# Mutations in a minibinder designed against DNA N-6-adenine-methyltransferase

The target is DNA N-6-adenine-methyltransferase (Dam) from a marine sediment metagenome.

Target sequence: MANKVYMPPSKSVEYPTPDDLFDQLNGEFGPFTLDPCCRPAHYTAKRVLDAGGTIYIPPDVSGEWKDAYEDVKVDGLAQDWHGRVFMNPPYGREIVKWIEKAVEEVYVEERVEIVVALLPVRTDTAWWQGYINRGNSMAPQLGQKLLNIHLANRNIKLPYATASGVRYLPGRLKFGGEKNSAQFASAVVVWSRYDD

Starting binder sequence: MKKKSREELIEYLKKRKEEMKNRLADFGLIFLAAAMLAGVDDIDELMEAFVKQYPDWMNFTVEEAYEAGLKFLEENGYDVEEIEEVMEEVRQ

Here is the predicted structure of the unmutated complex.
């Protein structure tokens, strides 16, 4: 039986987006009208709200936030999405649900024009290879078939279940304005019904 | 493309692997290999059973998905030793 190597656990699955990165992405792909997985104190939330957009907050946030904002909705996985979305989801095992939600909203429900997601680079996982990896075409049927069967109850029908664009960020990000860099590489992942 | 012999199967899988060029391709190919070696027509039913048994497989690494696929096939009576021999030749 193999001995386990000690791996310090991540302190949090929440990695608030660096301000300057969000401003860059908002300028390039925005204006973002929805931030579906943020807290009201996040810079991204404030920028989206200031632009007249909407945020969705986690279910575990206290009711005090509804006093600060007239129409704050809870649990982005349970809500319809709209418009141009910036998504920085929690980085735990729930990340697949957020990615599948984004794909569904763009390609199946067609409620969303574009999702721009800030994600950890995890090329070693099935979800990266199934939903994101463009460089090794999921050509033709078998990998896509397994993915489509997995998505059967989600009513997602994509000829290619991969992102429209992937941009690997150099270096390691300093999330939340902290001076310390993250323990992982990051990518900007785009799902869009439009070429641009 | 019609499949008639083991040699024709290996050649077909090599063509498909070259077209796909990712590790999720290998995971998909073991189900095709299993079905073709066993003479089973309905690969979709086999894949549906896998997804039912491993509903969280999208969180696996690709290597974990491959191993879970082989274990699943073995549990369902497929000759995983022959499947792996085929896959080794496909990788050459």
């Amino acid at each position: 039986m193999a001995n386990k190597v000690y791996m310090p656990p991540s302190k949090s699955v929440e990695y608030p987006t660096p301000d300057d990165l969000f401003d860059q992405l908002n300028g390039e792909f925005g204006p973002f009208t929805l931030d579906p997985c943020c807290r009201p104190a996040h810079y991204t939330a404030k920028r989206v709200l200031d632009a007249g957009g909407t945020i969705y907050i986690p279910p575990d946030v206290s009711g005090e936030w509804k006093d600060a904002y007239e129409d704050v909705k809870v649990d982005g996985l349970a809500q319809d999405w709209h418009g141009r979305v910036f998504m920085n989801p929690p980085y735990g095992r729930e990340i697949v649900k957020w990615i599948e939600k984004a794909v569904e909203e763009v390609y199946v429900e067609e409620r969303v024009e574009i999702v721009v997601a800030l994600l950890p680079v995890r090329t070693d996982t099935a979800w990266w290879q199934g939903y994101i990896n463009r460089g090794n075409s999921m050509a033709p049927q078998l990998g896509q078939k397994l993915l489509n069967i997995h998505l059967a109850n989600r009513n997602i029908k994509l000829p290619y279940a991969t992102a429209s664009g992937v941009r690997y960020l150099p270096g390691r990000l300093k999330f939340g304005g902290e001076k310390n860099s993250a323990q992982f590489a990051s990518a900007v992942v785009v799902w869009s019904r439009y070429d641009d | 493309m019609k499949k008639k012999s083991r040699e024709e199967l290996i050649e077909y899988l090599k063509k498909r692997k070259e077209e796909m060029k990712n590790r999720l391709a290998d995971f998909g190919l073991i189900f095709l290999a299993a079905a073709m070696l066993a003479g089973v027509d309905d690969i979709d039913e086999l894949m549906e059973a896998f997804v039912k048994q491993y509903p969280d497989w999208m969180n696996f690494t690709v290597e974990e998905a491959y191993e879970a696929g082989l274990k699943f096939l073995e549990e369902n009576g497929y000759d995983v030793e022959e499947i792996e021999e085929v896959m080794e030749e496909v990788r050459q």

Every structure and outcome here comes from computation, and none from experiment.

## R23G/V62M

The first candidate replaces binder loop residue R23, which has no consistent target contact, and V62 in helix 4, which lies against target Q129 and forms a backbone hydrogen bond with target D124. It ranks higher than the start and becomes the parent for further mutations.

The binder shifts, and its G23 backbone hydrogen-bonds to target Q129. M62 adds contacts with target T125 and A126. Glycine may let the loop settle closer, but neither mutation can be credited alone.

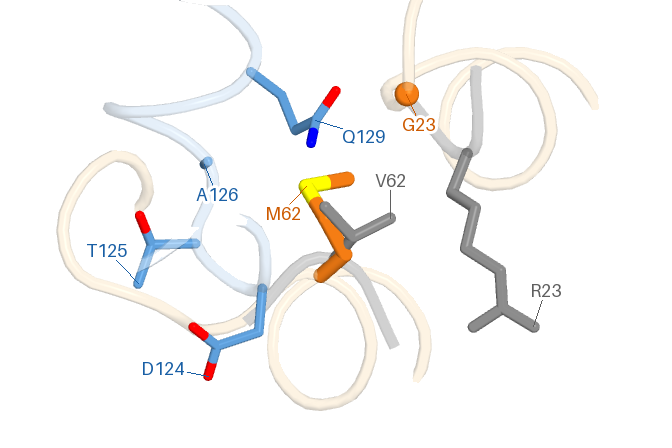
R23G/V62M beside target D124, T125, A126 and Q129, with old side chains gray, new ones orange and target residues blue. Here and below, any dashes link polar atoms that lie close in one sampled model; the text goes by what most predictions agree on, which may be fewer bonds.

## L32M

L32, in binder helix 2, rests against target L142. With methionine there, the candidate ranks about level with the parent, which is retained. M32 meets the same leucine, suggesting that either nonpolar side chain serves.

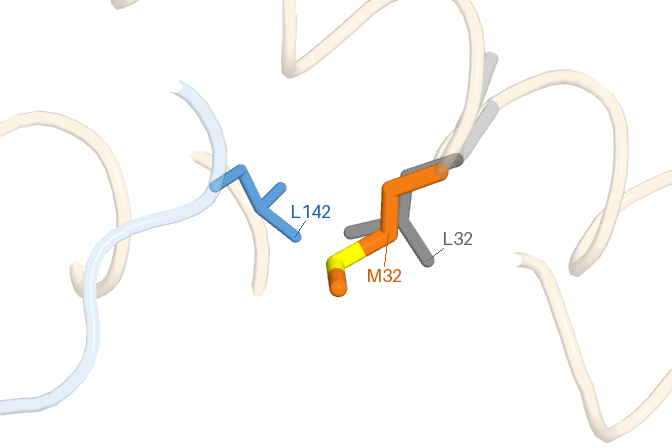
L32M beside target L142.

## G28L

G28, also in binder helix 2, only grazes target L142 and L146. Leucine ranks far higher and is carried forward.

L28 sits against target L146, and binder N22 gains a hydrogen bond to the backbone of target Q129, although binder L32 and V51 lose contacts. Leucine probably fills a hydrophobic gap, and it may also steady the helix.

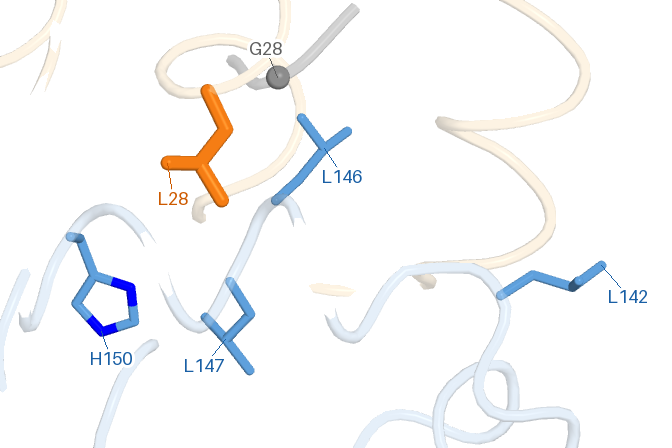
G28L with target L142, L146, L147 and H150.

## M58Q

Binder loop residue M58 lies among target V96, A126, W127, Y131 and H150, with a backbone hydrogen bond to W127. The glutamine candidate ranks lower, so methionine stays.

Q58 keeps the backbone bond and adds a hydrogen bond to target Y131, but loses target A126 and H150. The new bond apparently does not repay the cost of placing a polar amide in a largely nonpolar pocket.

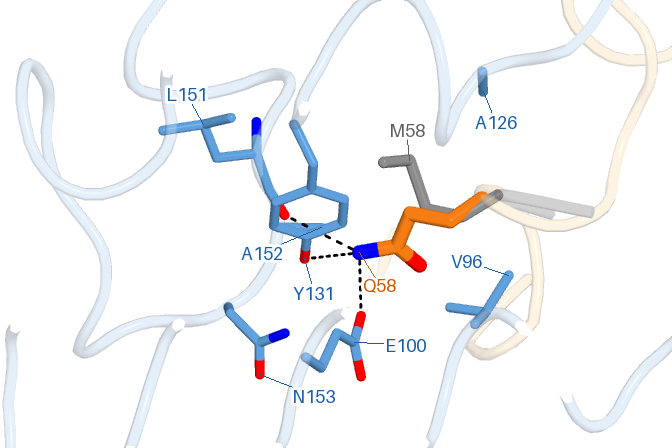
M58Q with nearby target residues including V96, E100, A126 and Y131.

## V51I/F60G

In the parent, V51 of helix 3 brushes target H150, and loop residue F60 shares a backbone hydrogen bond with target A126. Mutating both lowers the rank, and neither mutation is kept.

I51 reaches target I149, H150 and N153, and G60 retains the backbone bond. However, the salt bridge from binder D56 to target R93 disappears, as does the contact of binder M58 with target V96. Glycine may loosen this loop, though the bulkier isoleucine could also be responsible.

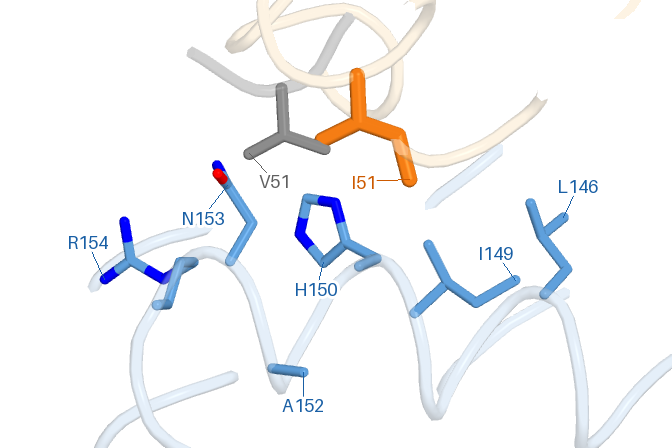
V51I with nearby target residues including I149, H150 and N153.

## K21G

K21, in the loop after binder helix 1, contacts target N136. Removing its side chain gives a candidate that ranks higher and becomes the parent.

G21 only skims target G135 and N136, but binder M20 now meets target P140, and binder I43 meets target L142. The benefit seems indirect, with a small, flexible residue letting other side chains settle onto the target.

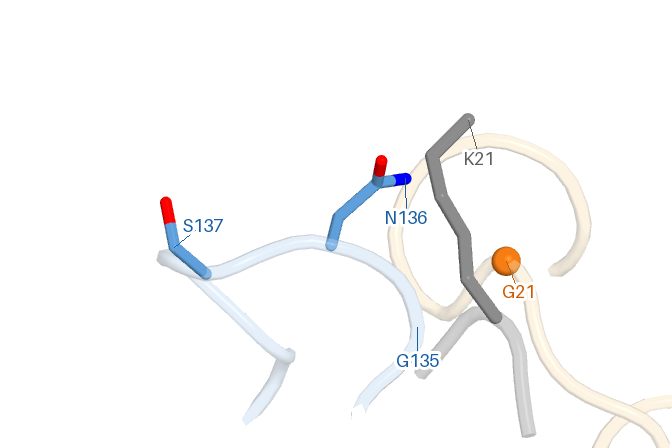
K21G beside target G135, N136 and S137.

## L24F/T61I

Binder L24 in helix 2 touches target Q129 and G130, while binder loop residue T61 touches target D124. This candidate ranks far lower and is discarded.

The prediction cannot place the binder reliably, so there are no new contacts to interpret. The phenyl ring may be too large, or isoleucine may suit the neighboring aspartate poorly, but both explanations are speculative.

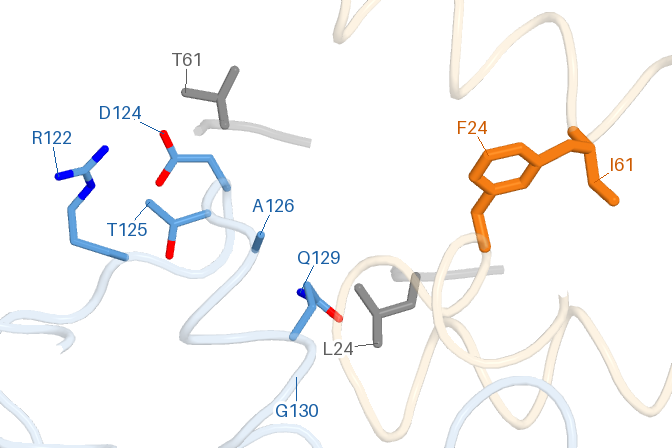
L24F/T61I laid onto the parent's pose, near target D124, Q129 and G130.

## G21A

The parent's loop residue G21 makes only glancing contact with target G135 and N136. Alanine ranks lower, leaving glycine in place.

A21 touches the target just as lightly, yet the contacts that binder M20 and I43 gained with K21G vanish. Since both lysine and alanine trail glycine, the loop may need a backbone conformation that any side chain hinders.

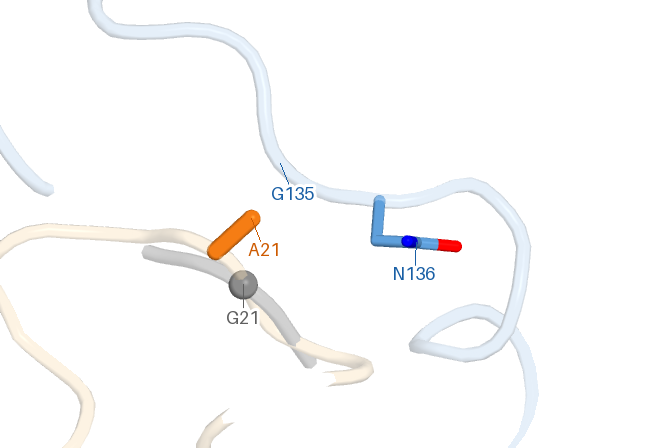
G21A beside target G135 and N136.

## M62N

M62 in binder helix 4 covers target T125, A126 and Q129 and bonds to the backbone of target D124. With asparagine the design ranks lower, and the parent stands.

N62 adds hydrogen bonds to the backbone of target T123 and D124 but gives up target A126 and Q129. As at position 58, nonpolar contact appears to be worth more than extra hydrogen bonds, perhaps because an amide must shed water to form them.

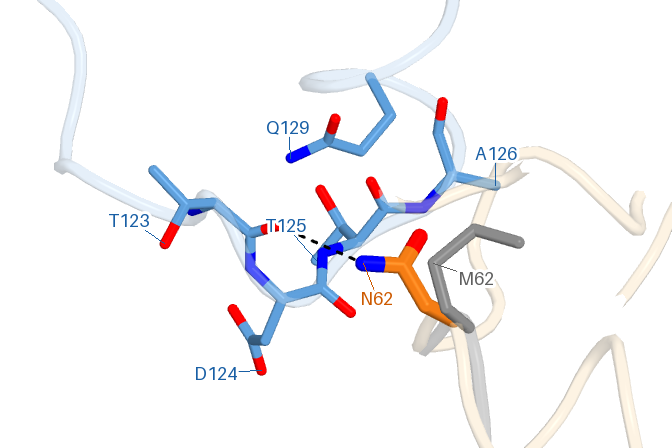
M62N with target T123, D124, T125, A126 and Q129.

## L28P

Binder L28 now lies against both L142 and L146 of the target. Proline ranks far lower and is not adopted.

P28 touches target L142 and G143 but misses L146, and binder N22 and G23 lose their hydrogen bonds to target Q129. Lacking a backbone amide hydrogen, proline probably distorts helix 2. Like glycine, it is a poor helix former with less reach than leucine.

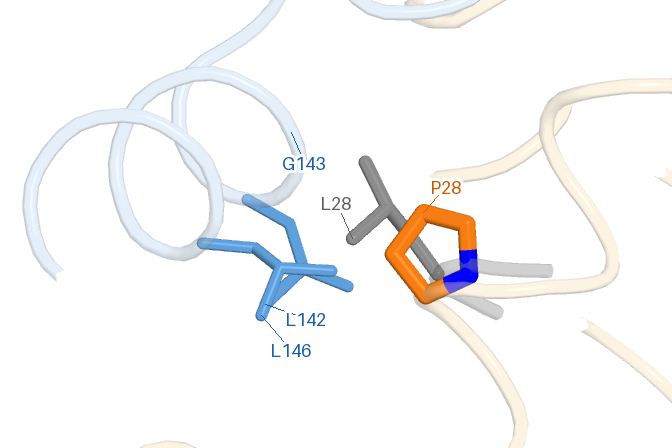
L28P with target L142, G143 and L146.

## D44R/M62V

D44 in binder helix 3 forms a salt bridge with target K145, and binder M62 contacts target D124, T125, A126 and Q129. Together the mutations rank higher, and both pass into the new parent.

The binder shifts: R44 leaves target K145 for I149, and V62 keeps only target Q129 and the backbone bond to D124. Binder helix 1 engages further, with Y12 and R16 reaching target Q141 and M20 reaching target L142. Reversing the charge near the lysine may drive this move, though the mutations are not tested separately. The return to valine shows that methionine is not essential at position 62.

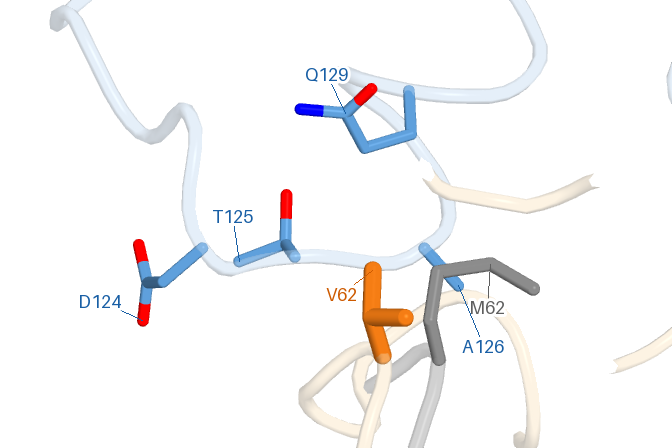
M62V with target D124, T125, A126 and Q129.

## F60L

Binder loop residue F60 engages target A126 only through a backbone hydrogen bond. Leucine leaves the rank essentially unchanged, and the parent keeps F60. L60 makes the same bond, consistent with a side chain that contributes little direct contact.

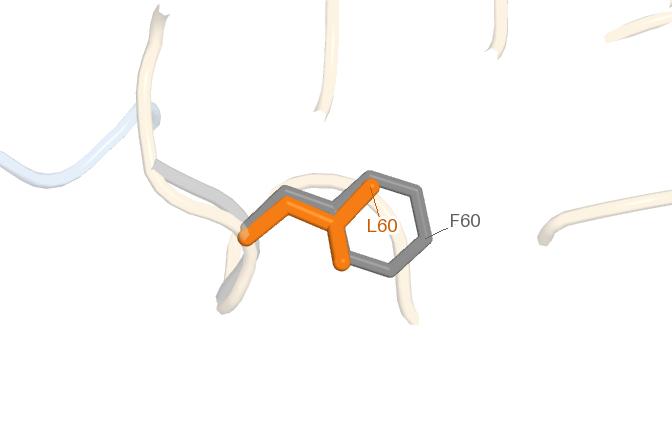
F60L, with no target residue near enough to draw.

## M47D/K52Q

On binder helix 3, M47 contacts target I149 and L158, and K52 lies along target I156. The double mutant ranks far lower and is dropped.

Neither new residue holds a lasting contact. The binder moves, and its helix 1 loses contacts with target P140 and Q141. A short, charged aspartate facing hydrophobic side chains is a plausible cause, although K52Q may contribute.

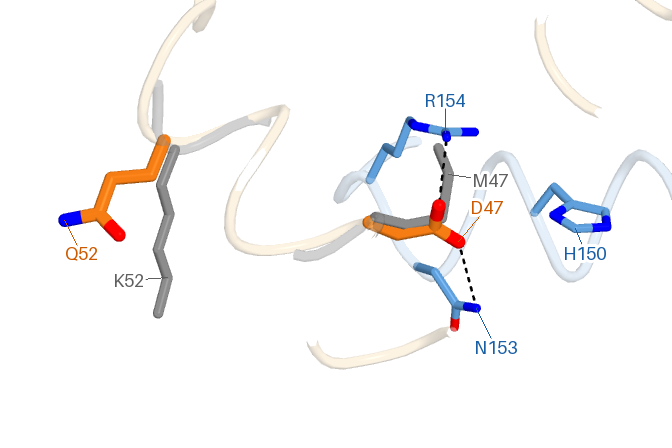
M47D/K52Q near target H150, N153 and R154, with the parent laid onto the new pose.

## Y12M/I43Y

Y12 in binder helix 1 hydrogen-bonds to target Q141, while binder loop residue I43 scarcely reaches target I149. The pair ranks lower, so the parent is unchanged.

M12 has no stable contact, and Y43 only grazes target L142, K145 and I149. Binder R16, E19 and K52 also lose contacts. Removing the tyrosine hydroxyl may release helix 1, or the added bulk at position 43 may disturb the fit.

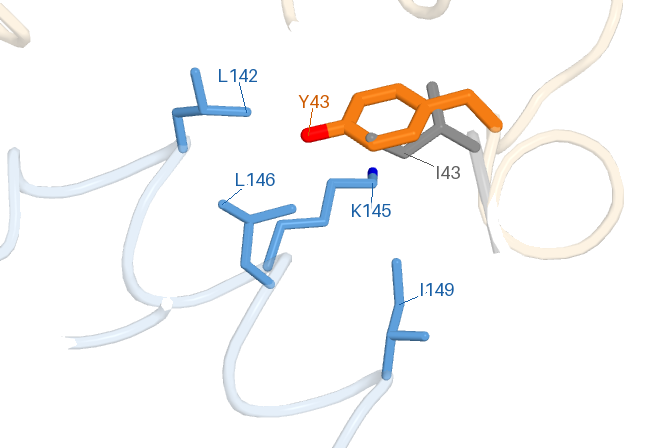
I43Y with target L142, K145, L146 and I149.

## E48H/M58I

E48 in binder helix 3 rests on target I156, and binder M58 occupies the pocket formed by target V96, A126, W127 and Y131. This candidate ranks lower and is set aside.

Both new residues keep those contacts, and I58 adds target P159, so the local contacts do not explain the drop. Elsewhere, binder E18, L24 and K52 lose interactions. Branched isoleucine might seat the loop differently from flexible methionine, but an effect of H48 cannot be excluded.

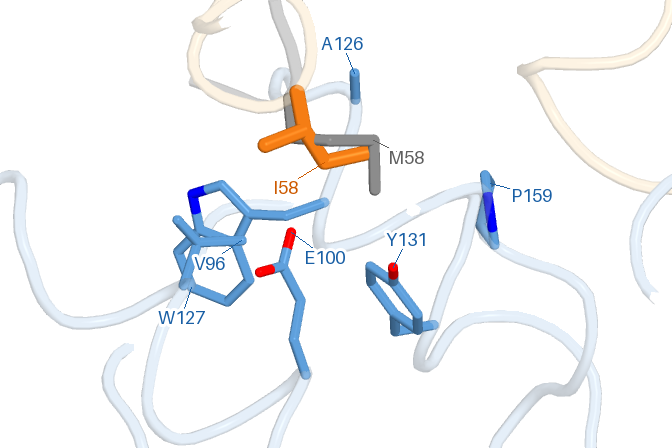
M58I with target V96, E100, A126, W127, Y131 and P159.

## K21G/R23G/G28L/D44R

The best design carries these four mutations, with position 62 back at its original valine. It ranks far higher than the start, and its interface is predicted with confidence.

Final binder sequence: MKKKSREELIEYLKKRKEEMGNGLADFLLIFLAAAMLAGVDDIRELMEAFVKQYPDWMNFTVEEAYEAGLKFLEENGYDVEEIEEVMEEVRQ

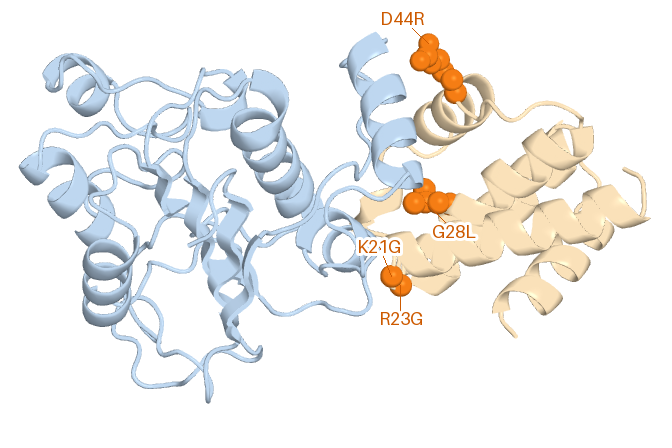
The final complex, with the target pale blue, the binder pale orange and side chains that differ from the start as orange spheres.

## What the predictions favor

Against this target, the predictions favor nonpolar binder side chains on several patches: leucine at 28 against target L146, methionine at 58 beside target W127 and Y131, and valine or methionine at 62 against target Q129. Glycine is preferred at binder position 21. Paired mutations give less certain support to binder G23, L24 and R44, to M47 against target I149 and L158, and to Y12 as a hydrogen-bond partner for target Q141.

Backbone hydrogen bonds from binder positions 58, 60 and 62 to target W127, A126 and D124 support the modelled interface, along with the salt bridge from binder D56 to target R93. Binder positions 32 and 60 tolerate conservative hydrophobic swaps.

The predictions disfavor proline or glycine at 28 and polar amides at 58 or 62, even when the amides add hydrogen bonds. More tentatively, they argue against a negative charge at 47, aromatic bulk at 24 or 43, and glycine at 60.